# Building a minibinder against the M67 family metallopeptidase from Paenibacillus

Our target is an M67 family metallopeptidase from Paenibacillus. Everything that follows, structures and outcomes alike, was computed by models and is not a laboratory result.

Target sequence: MISTSNNRVSSITKSCTKRIIDYCAQQLPYEACGLLLAATDSDMIIDFQPIVNRHEAAEQAFLFDAEQWVHHYFSAIQSGHHVVGIFHSHPAEEASPSQADIEGFIDHQLIYAIVSLKQIDRPQLQFYRFDHAANRFWDCPLMLA

Starting binder sequence: MKELEDMLADFVAGLMIGNIDEFAKLFIKKYGKENFKELGDELLEELRKLKKEKNGRVSKEDLKEMAKKVFEEFEKRKNQ

Modelled complex:
Amino acid sequence: MISTSNNRVSSITKSCTKRIIDYCAQQLPYEACGLLLAATDSDMIIDFQPIVNRHEAAEQAFLFDAEQWVHHYFSAIQSGHHVVGIFHSHPAEEASPSQADIEGFIDHQLIYAIVSLKQIDRPQLQFYRFDHAANRFWDCPLMLA
Amino acid sequence: MKELEDMLADFVAGLMIGNIDEFAKLFIKKYGKENFKELGDELLEELRKLKKEKNGRVSKEDLKEMAKKVFEEFEKRKNQ
């Protein structure tokens, strides 16, 4: 149980899920990434914000452009939204965290969504939280609303 | 304050250790939402300058240092 997390997100809209997957598919063969947004004091993800993947090996890894990260975070707060998570895609791998994901950008307050496009006609979307004490991701399934 | 400064630096560098929402809550409570917008605008301005200076190769330490300087200048203006 993540008792120190203030992130109470428990659901995501079907519309948002579809739009994230479509966006990730449009970025192939590169990993797509961005922010997951909920309305202030809401436990539902209702929107996402793409962020440019500036990683040198963008087909196999992601790195947020810092300018867009700061811009969109501050914009979300000003618009009455919370950044409650991040997403990225695996063009050729399963929707599970890689070793690089564990070694990368980690915040135990966030929901992590991974989209697998390994089978483009059957995309998969899975959600995780990071347990800092155990240094690993745990499944965090969200309800479709 | 020093805690908010460190939180901002870690956040900008993508090394947030604490609650990602907590910085915003504490900052807005203390300085107001208008000043939160001002801080964001100033961070973006300094980020653009930093990217130009480093030819696009900005390290996490560079980001932390820049964020701390922006916050310190912000506080200096609000405490005068």
């Amino acid at each position: 149980m993540i008792s120190t997390s203030n992130n109470r997100v428990s659901s995501i809209t079907k519309s948002c899920t579809k739009r994230i997957i479509d966006y990730c598919a449009q970025q192939l063969p590169y990993e797509a990434c961005g922010l997951l947004l909920a309305a202030t004091d809401s436990d539902m993800i209702i929107d996402f914000q793409p962020i440019v993947n500036r990683h040198e090996a963008a087909e196999q890894a992601f790195l947020f452009d810092a300018e867009q990260w700061v811009h969109h975070y501050f914009s979300a707060i000003q618009s009455g939204h919370h950044v409650v998570g991040i997403f990225h895609s695996h063009p050729a791998e399963e929707a599970s965290p890689s070793q690089a994901d564990i070694e990368g950008f980690i915040d135990h307050q966030l929901i992590y969504a991974i989209v697998s496009l390994k089978q483009i006609d059957r995309p998969q979307l899975q959600f995780y939280r990071f347990d800092h004490a155990a240094n690993r991701f745990w499944d965090c399934p969200l309800m479709l609303a | 304050m020093k805690e908010l400064e460190d939180m901002l630096a870690d956040f900008v560098a993508g090394l947030m250790i604490g609650n990602i929402d907590e910085f915003a809550k504490l900052f807005i409570k203390k300085y107001g939402k208008e000043n939160f917008k001002e801080l964001g605008d100033e961070l973006l301005e300094e980020l653009r300058k930093l990217k130009k200076e480093k030819n696009g190769r900005v390290s996490k330490e560079d980001l932390k240092e820049m964020a701390k300087k922006v916050f310190e200048e912000f506080e200096k203006r609000k405490n005068q």

## Trial 1: L39F, L43H, L47I and G56H

The starting design was the first parent, and these four mutations went in together. The modelled interaction got far weaker. In the parent, three leucines on the binder's helix 3 lay against the target: L39 on F74, L43 on V70 and F74, L47 on A66 and V70. G56, in a loop, had no lasting contact. The model could no longer settle on a way for the variant to bind. Polar histidine probably suits that greasy patch poorly, but four changes at once leave the blame open. The parent stayed.

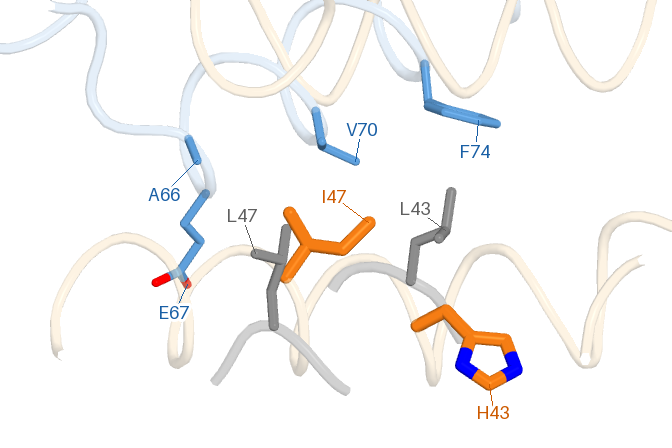
L47I and L43H laid onto the parent's pose, near target residues A66, E67, V70 and F74; old side chains are gray, new ones orange and the target's residues blue. The close-ups each come from a single predicted structure, whose polar contacts are dashed; some don't hold up in repeat predictions, and the text doesn't count them.

## Trial 2: L43F

This time position 43 changed alone, and the mutation was predicted to be severely damaging. The parent's L43, on helix 3, touched both V70 and F74 of the target. Phenylalanine kept V70 but lost F74. Binder D21 picked up a hydrogen bond to the target's H82, which did not make up the difference. Phenylalanine is just as greasy as leucine, so its bulkier shape is the likelier problem. The parent stayed.

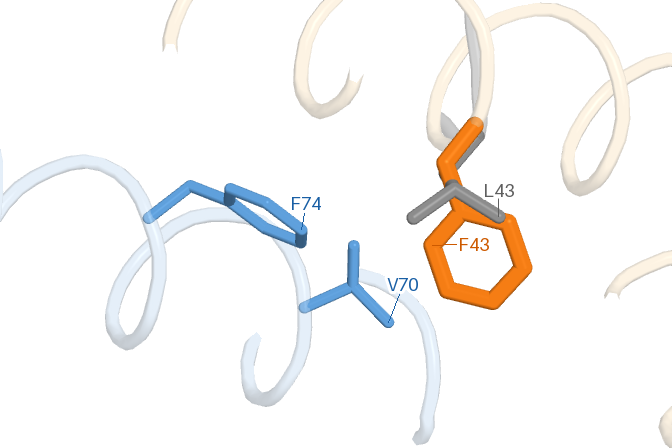
L43F in close-up, with target residues V70 and F74.

## Trial 3: D21N

D21 sits on helix 2 of the binder, and here it became asparagine. The mutation was predicted to be helpful. The aspartate had rested against the target's H82. The asparagine instead formed hydrogen bonds to Y73 and to the backbone of V83, while binder A24 let go of I77. The swap removes a negative charge and keeps a polar side chain, which may be what this spot favors. N21 was carried forward into a new parent.

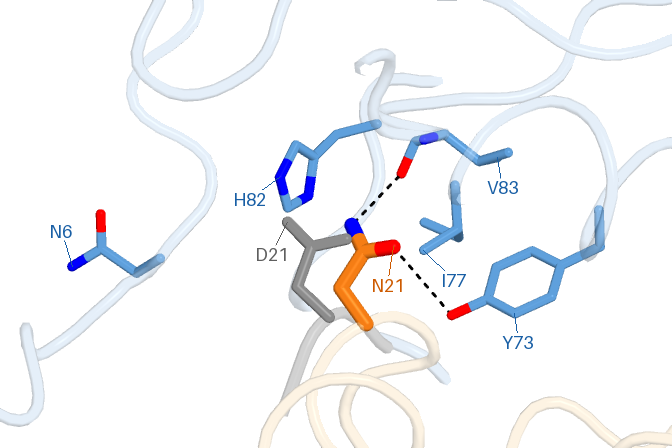
D21N in close-up, with target residues N6, Y73, I77, H82 and V83.

## Trial 4: K37R and R48K

Two positive residues on helix 3 were exchanged for their positive cousins. Together they were predicted to be harmless, with the modelled interaction about as strong as before. R37 lay along the target's Q78 just as K37 had. K48 still touched E67, but the salt bridge that R48 had made there was no longer seen. Binder M16 gained a contact with F105. Keeping the charge at both positions may explain the small effect. The parent stayed.

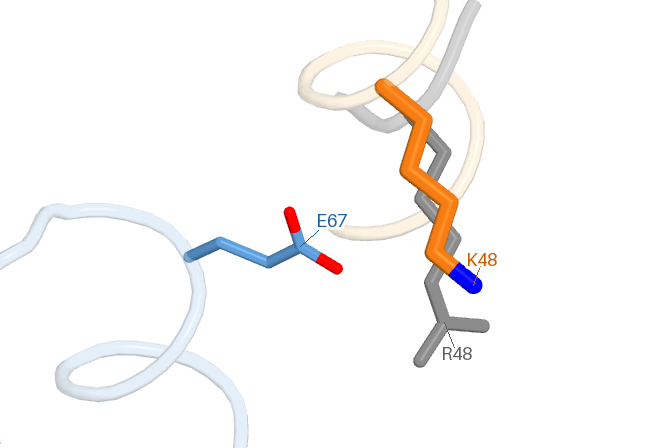
R48K in close-up, with target residue E67.

## Trial 5: N21D, K25Y, K33T and L43V

This set put aspartate back at position 21 and changed three other residues. The modelled interaction got weaker. D21 returned to H82 and gave up the bonds to Y73 and the V83 backbone. T33 lost K33's contact with Q78, and V43 kept V70 but not F74. Position 25 had no steady contact before or after. The loss at 21 mirrors the gain in trial 3, though the other mutations may have contributed. The parent stayed.

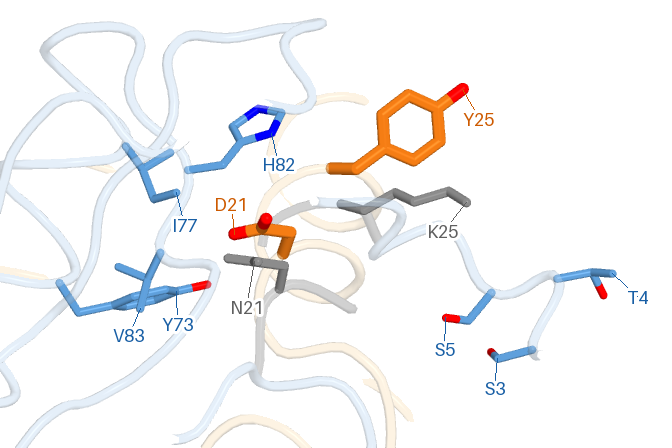
N21D and K25Y in close-up, with target residues S3, T4, S5, Y73, I77, H82 and V83.

## Trial 6: G18Q and K25H

Both of these mutations were on helix 2, and the pair was predicted to be tolerated, with little change either way. G18 had only grazed the target's D107, and so did Q18. Position 25 again reached nothing steadily. M16 gained a contact with F105. Side chains that make so little contact would be expected to matter little. The parent stayed.

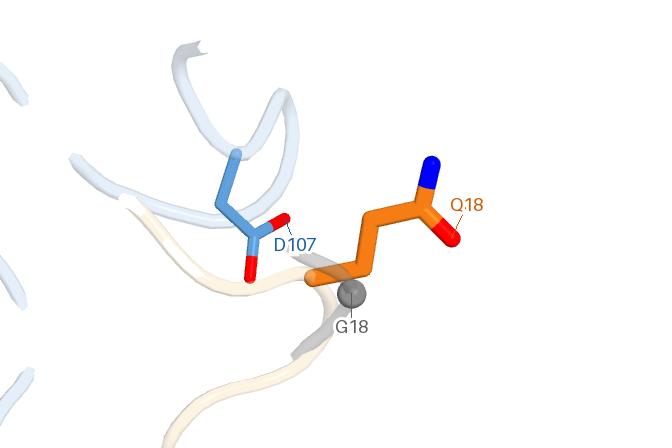
G18Q in close-up, with target residue D107.

## Trial 7: K37R

Here was half of trial 4, tested by itself. It was predicted to be harmless, leaving the interaction about the same. Arginine lay on the target's Q78, as lysine had. Elsewhere, binder K51 no longer sat close to the like-charged R54. Both side chains are long and positive, so similar behavior is unsurprising. The parent stayed.

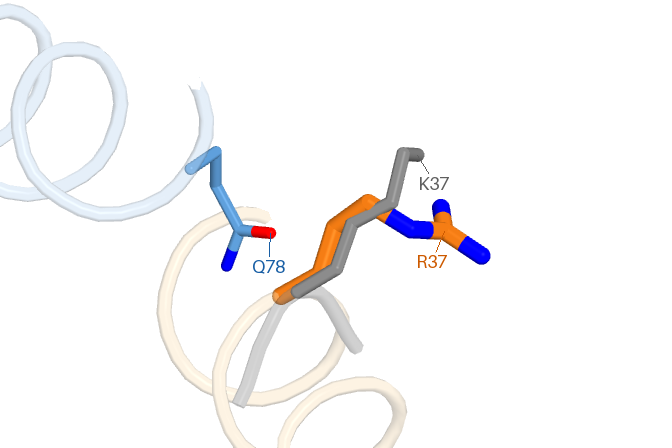
K37R in close-up, with target residue Q78.

## Trial 8: E5K, M16E, I20F and K37R

K37R came back with three companions, and the combination was predicted to be advantageous. I20, on helix 2, had touched W69, Y73, V83 and L110, with a backbone hydrogen bond to Y73. F20 gave up that bond and settled on Y73, F74 and I77, an aromatic and greasy patch that plausibly welcomes a ring. M16 had touched W69 and D107; E16 put a negative charge near the negative D107, which looks unfavorable. Position 5 touched nothing steadily. The gain belongs to the set, since no single mutation was isolated. K5, E16, F20 and R37 all joined N21 in the new parent.

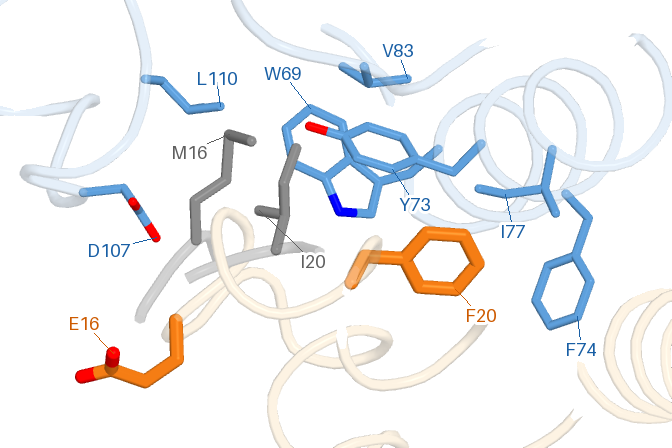
I20F and M16E in close-up, with target residues W69, Y73, F74, I77, V83, D107 and L110.

## Trial 9: F11W, I17V, G18M and L44H

Four contact positions changed here, and the modelled interaction got far weaker. W11 kept F11's greasy partners and added F74, but lost the backbone hydrogen bond to W69. V17 dropped W69 and L110, and M18 lost the backbone bond to D107 that G18 now made. H44 let go of V70, where a polar ring may be a poorer match than leucine. The damage can't be pinned on one mutation. The parent stayed.

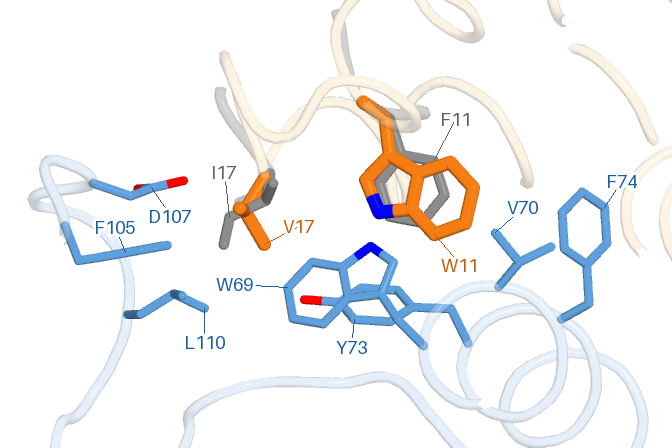
I17V and F11W in close-up, with target residues W69, V70, Y73, F74, F105, D107 and L110.

## Trial 10: L8F

L8, on helix 1, was changed alone, and the mutation was predicted to be harmful. Its own contact hardly moved: leucine and phenylalanine both just grazed the target's F74. The differences lay elsewhere. F11 lost its backbone bond to W69 and L39 lost F74, while I17 gained contacts with Y73. The larger ring may have shifted its neighbors, but the contacts don't settle the matter. The parent stayed.

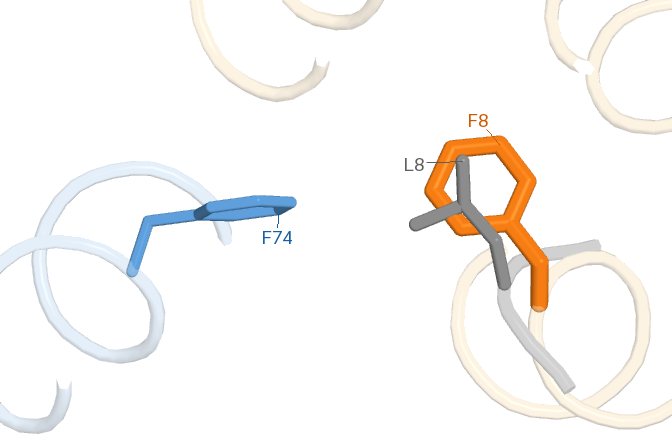
L8F in close-up, with target residue F74.

## Trial 11: F11L, N21P, L39R and L44I

This set reached across three helices, and it was predicted to be severely damaging. L11 kept its backbone bond to W69 but lost the packing on W69, V70 and Y73. P21 lost the bond to the V83 backbone, and R39 no longer touched F74. I44 kept all of leucine's partners. Swapping greasy leucine for charged arginine beside F74 is a plausible part of the trouble, though not a proven one. The parent stayed.

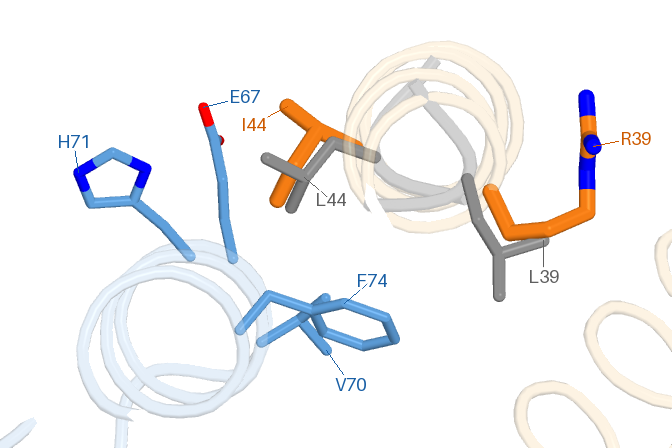
L44I and L39R in close-up, with target residues E67, V70, H71 and F74.

## Trial 12: L8I and F20L

One greasy residue replaced another at both positions, and the modelled interaction got weaker. I8 grazed F74 as L8 had. L20 let go of F74 and I77, turning to W69 and Y73 and making a backbone bond to Y73. Losing the aromatic ring at 20 may have cost something, but L8I came along with it. The parent stayed.

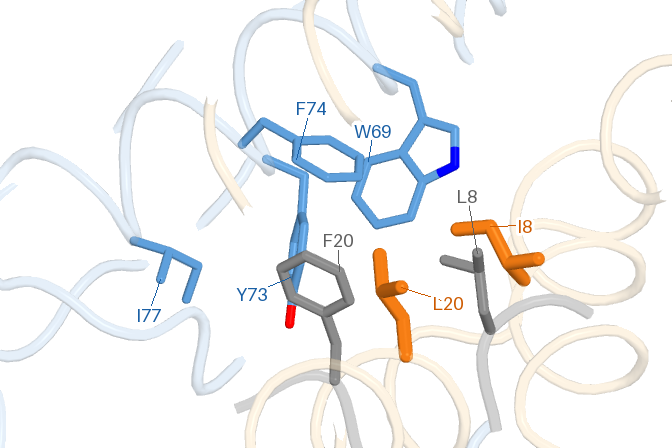
F20L and L8I in close-up, with target residues W69, Y73, F74 and I77.

## Trial 13: N21I

Position 21 was tested alone again, now with isoleucine. The mutation was predicted to be severely damaging. N21 had touched H82 and bonded to the V83 backbone; I21 did no more than graze Y73 and V83. An isoleucine side chain can't form hydrogen bonds, which is the simplest explanation. Contacts from I17 to D107 and from L39 to F74 also went. The parent stayed.

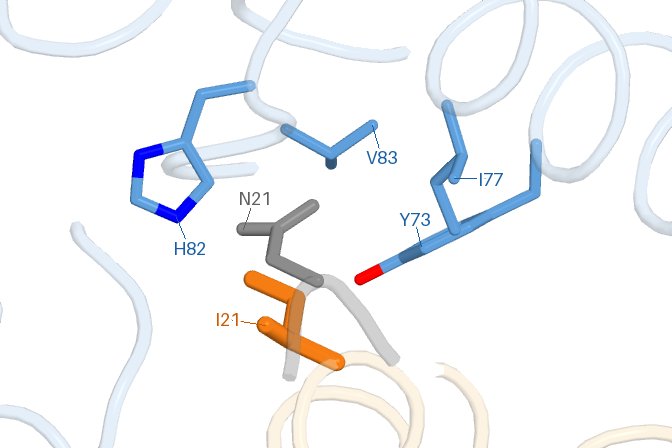
N21I in close-up, with target residues Y73, I77, H82 and V83.

## Trial 14: L8W and N21E

Tryptophan at 8 and glutamate at 21 were tried as a pair, and the modelled interaction got far weaker. W8 made firmer contact with F74 than leucine had. E21 touched I77 and H82 and bonded to H82, but the link to the V83 backbone was gone. So new contacts did not rescue the design, and a negative charge at 21 may again have been unwelcome. The parent stayed.

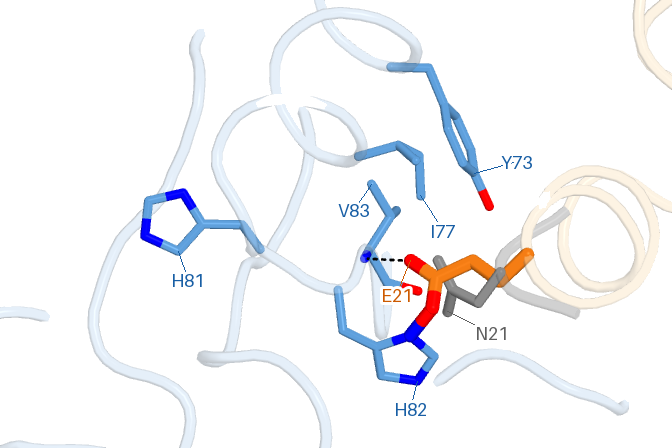
N21E in close-up, with target residues Y73, I77, H81, H82 and V83.

## Trial 15: V12I and K51R

The next pair sat on helices 1 and 3, and it was predicted to be helpful. I12 kept V12's contact with the target's V70. K51 had paired with D65; R51 formed its salt bridge with E67 instead, still close to the like-charged R54. Some contacts from F11, L39 and L43 disappeared, so the contacts only partly explain the gain, and the two mutations were not separated. I12 and R51 were carried forward into a new parent.

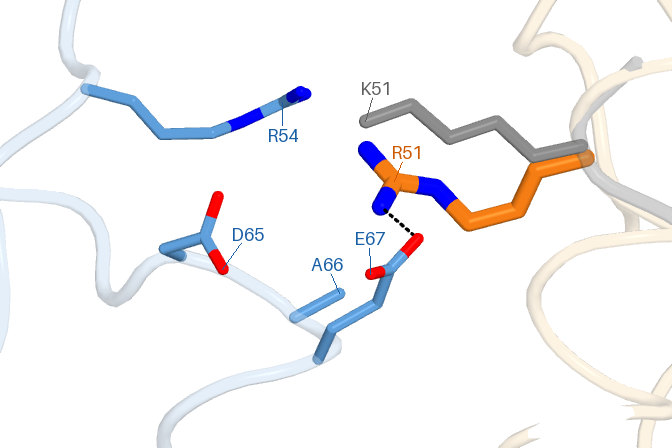
K51R in close-up, with target residues R54, D65, A66 and E67.

## Trial 16: N21Y and R48K

With tyrosine at 21 and lysine at 48, the modelled interaction got far weaker. Y21 touched I77 and H82 but lost the bond to the V83 backbone. K48 stayed on E67 without the salt bridge. R48K had been tolerated beside K37R in an earlier parent, so suspicion falls more on N21Y, whose side chain is much larger. The parent stayed.

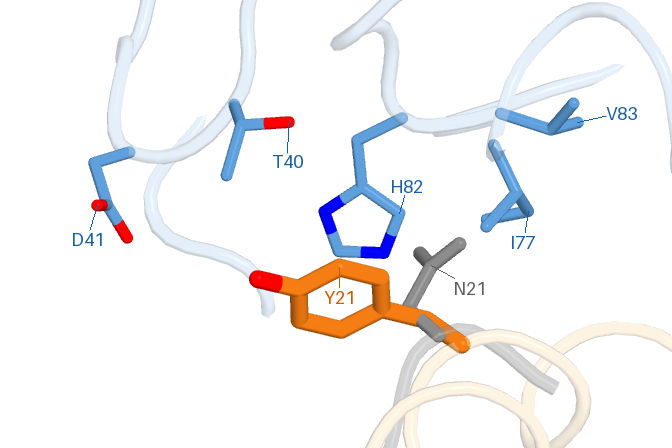
N21Y in close-up, with target residues T40, D41, I77, H82 and V83.

## Trial 17: L8V, E22K, F36P and L44A

This group of four was predicted to be severely damaging. P36 moved off F74, keeping I77 and gaining Q78. A44 only grazed E67 and V70, and R48 lost its salt bridge with E67. V8 and K22 had no steady contact. Proline generally disrupts helices, and position 36 lies within helix 3, so it is a reasonable suspect among the four. The parent stayed.

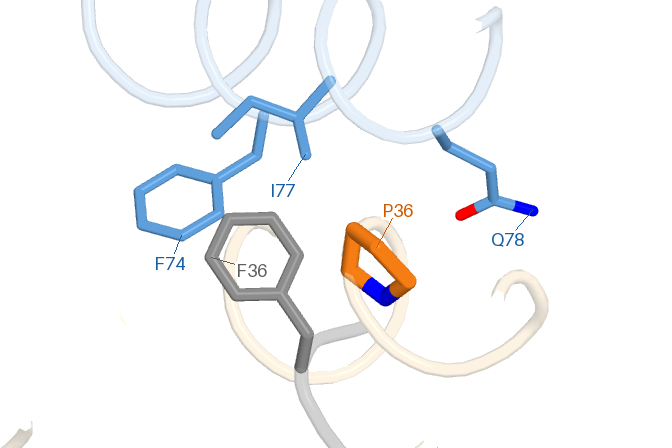
F36P in close-up, with target residues F74, I77 and Q78.

## Trial 18: L44A

Taken out of that group and tested alone, L44A was predicted to be harmful, though less so than the full set. L44 had covered E67, V70 and H71; A44 only grazed E67. Alanine's small side chain probably leaves too little greasy surface here. L39 regained F74, which was not enough to compensate. The parent stayed.

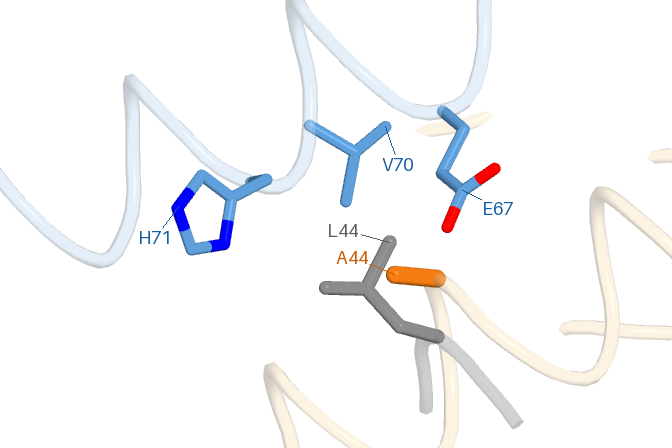
L44A in close-up, with target residues E67, V70 and H71.

## The final design

The parent from trial 15 was the overall best. It carries E5K, V12I, M16E, I20F, D21N, K37R and K51R, and its modelled interaction is far stronger than the starting design's.

Final binder sequence: MKELKDMLADFIAGLEIGNFNEFAKLFIKKYGKENFRELGDELLEELRKLRKEKNGRVSKEDLKEMAKKVFEEFEKRKNQ

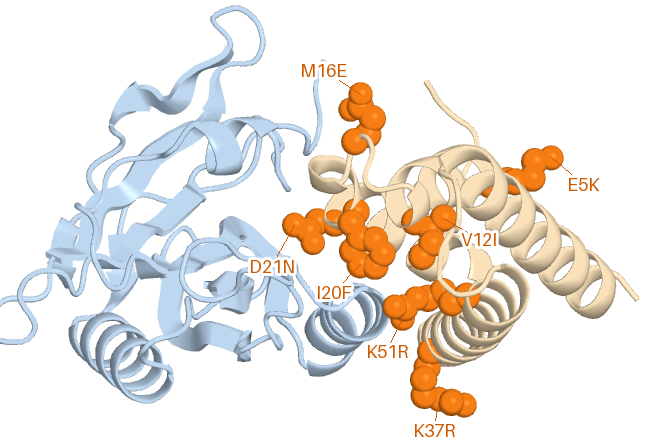
The whole final complex, with the target pale blue, the binder pale orange, and the side chains that differ from the start shown as orange spheres.

## What this target wants from a binder

The predictions favor asparagine at binder position 21, by the target's H82 and V83. Aspartate was weaker, isoleucine alone was far weaker, and sets containing proline, glutamate or tyrosine there also failed. Every replacement lost the bond to the V83 backbone.

Along helix 3, they favor leucine at 43 and 44, facing the target's V70 and its neighbors. Phenylalanine at 43 and alanine at 44 were each harmful alone. Leucine at 39 and 47 and phenylalanine at 36 look worth keeping, though they changed only within sets.

On helices 1 and 2, phenylalanine at 11 and 20 suits the aromatic and greasy patch around W69, Y73, F74 and I77, again with the doubt that comes from grouped mutations. Leucine at 8 is best left alone.

Positive side chains suit 48 and 51, near the target's E67, and either lysine or arginine serves at 37. The benefit of E16, beside the negative D107, remains unproven. What the predictions advise against is trading greasy contacts for polar, charged or undersized side chains, and assuming that a new contact will pay for a lost one.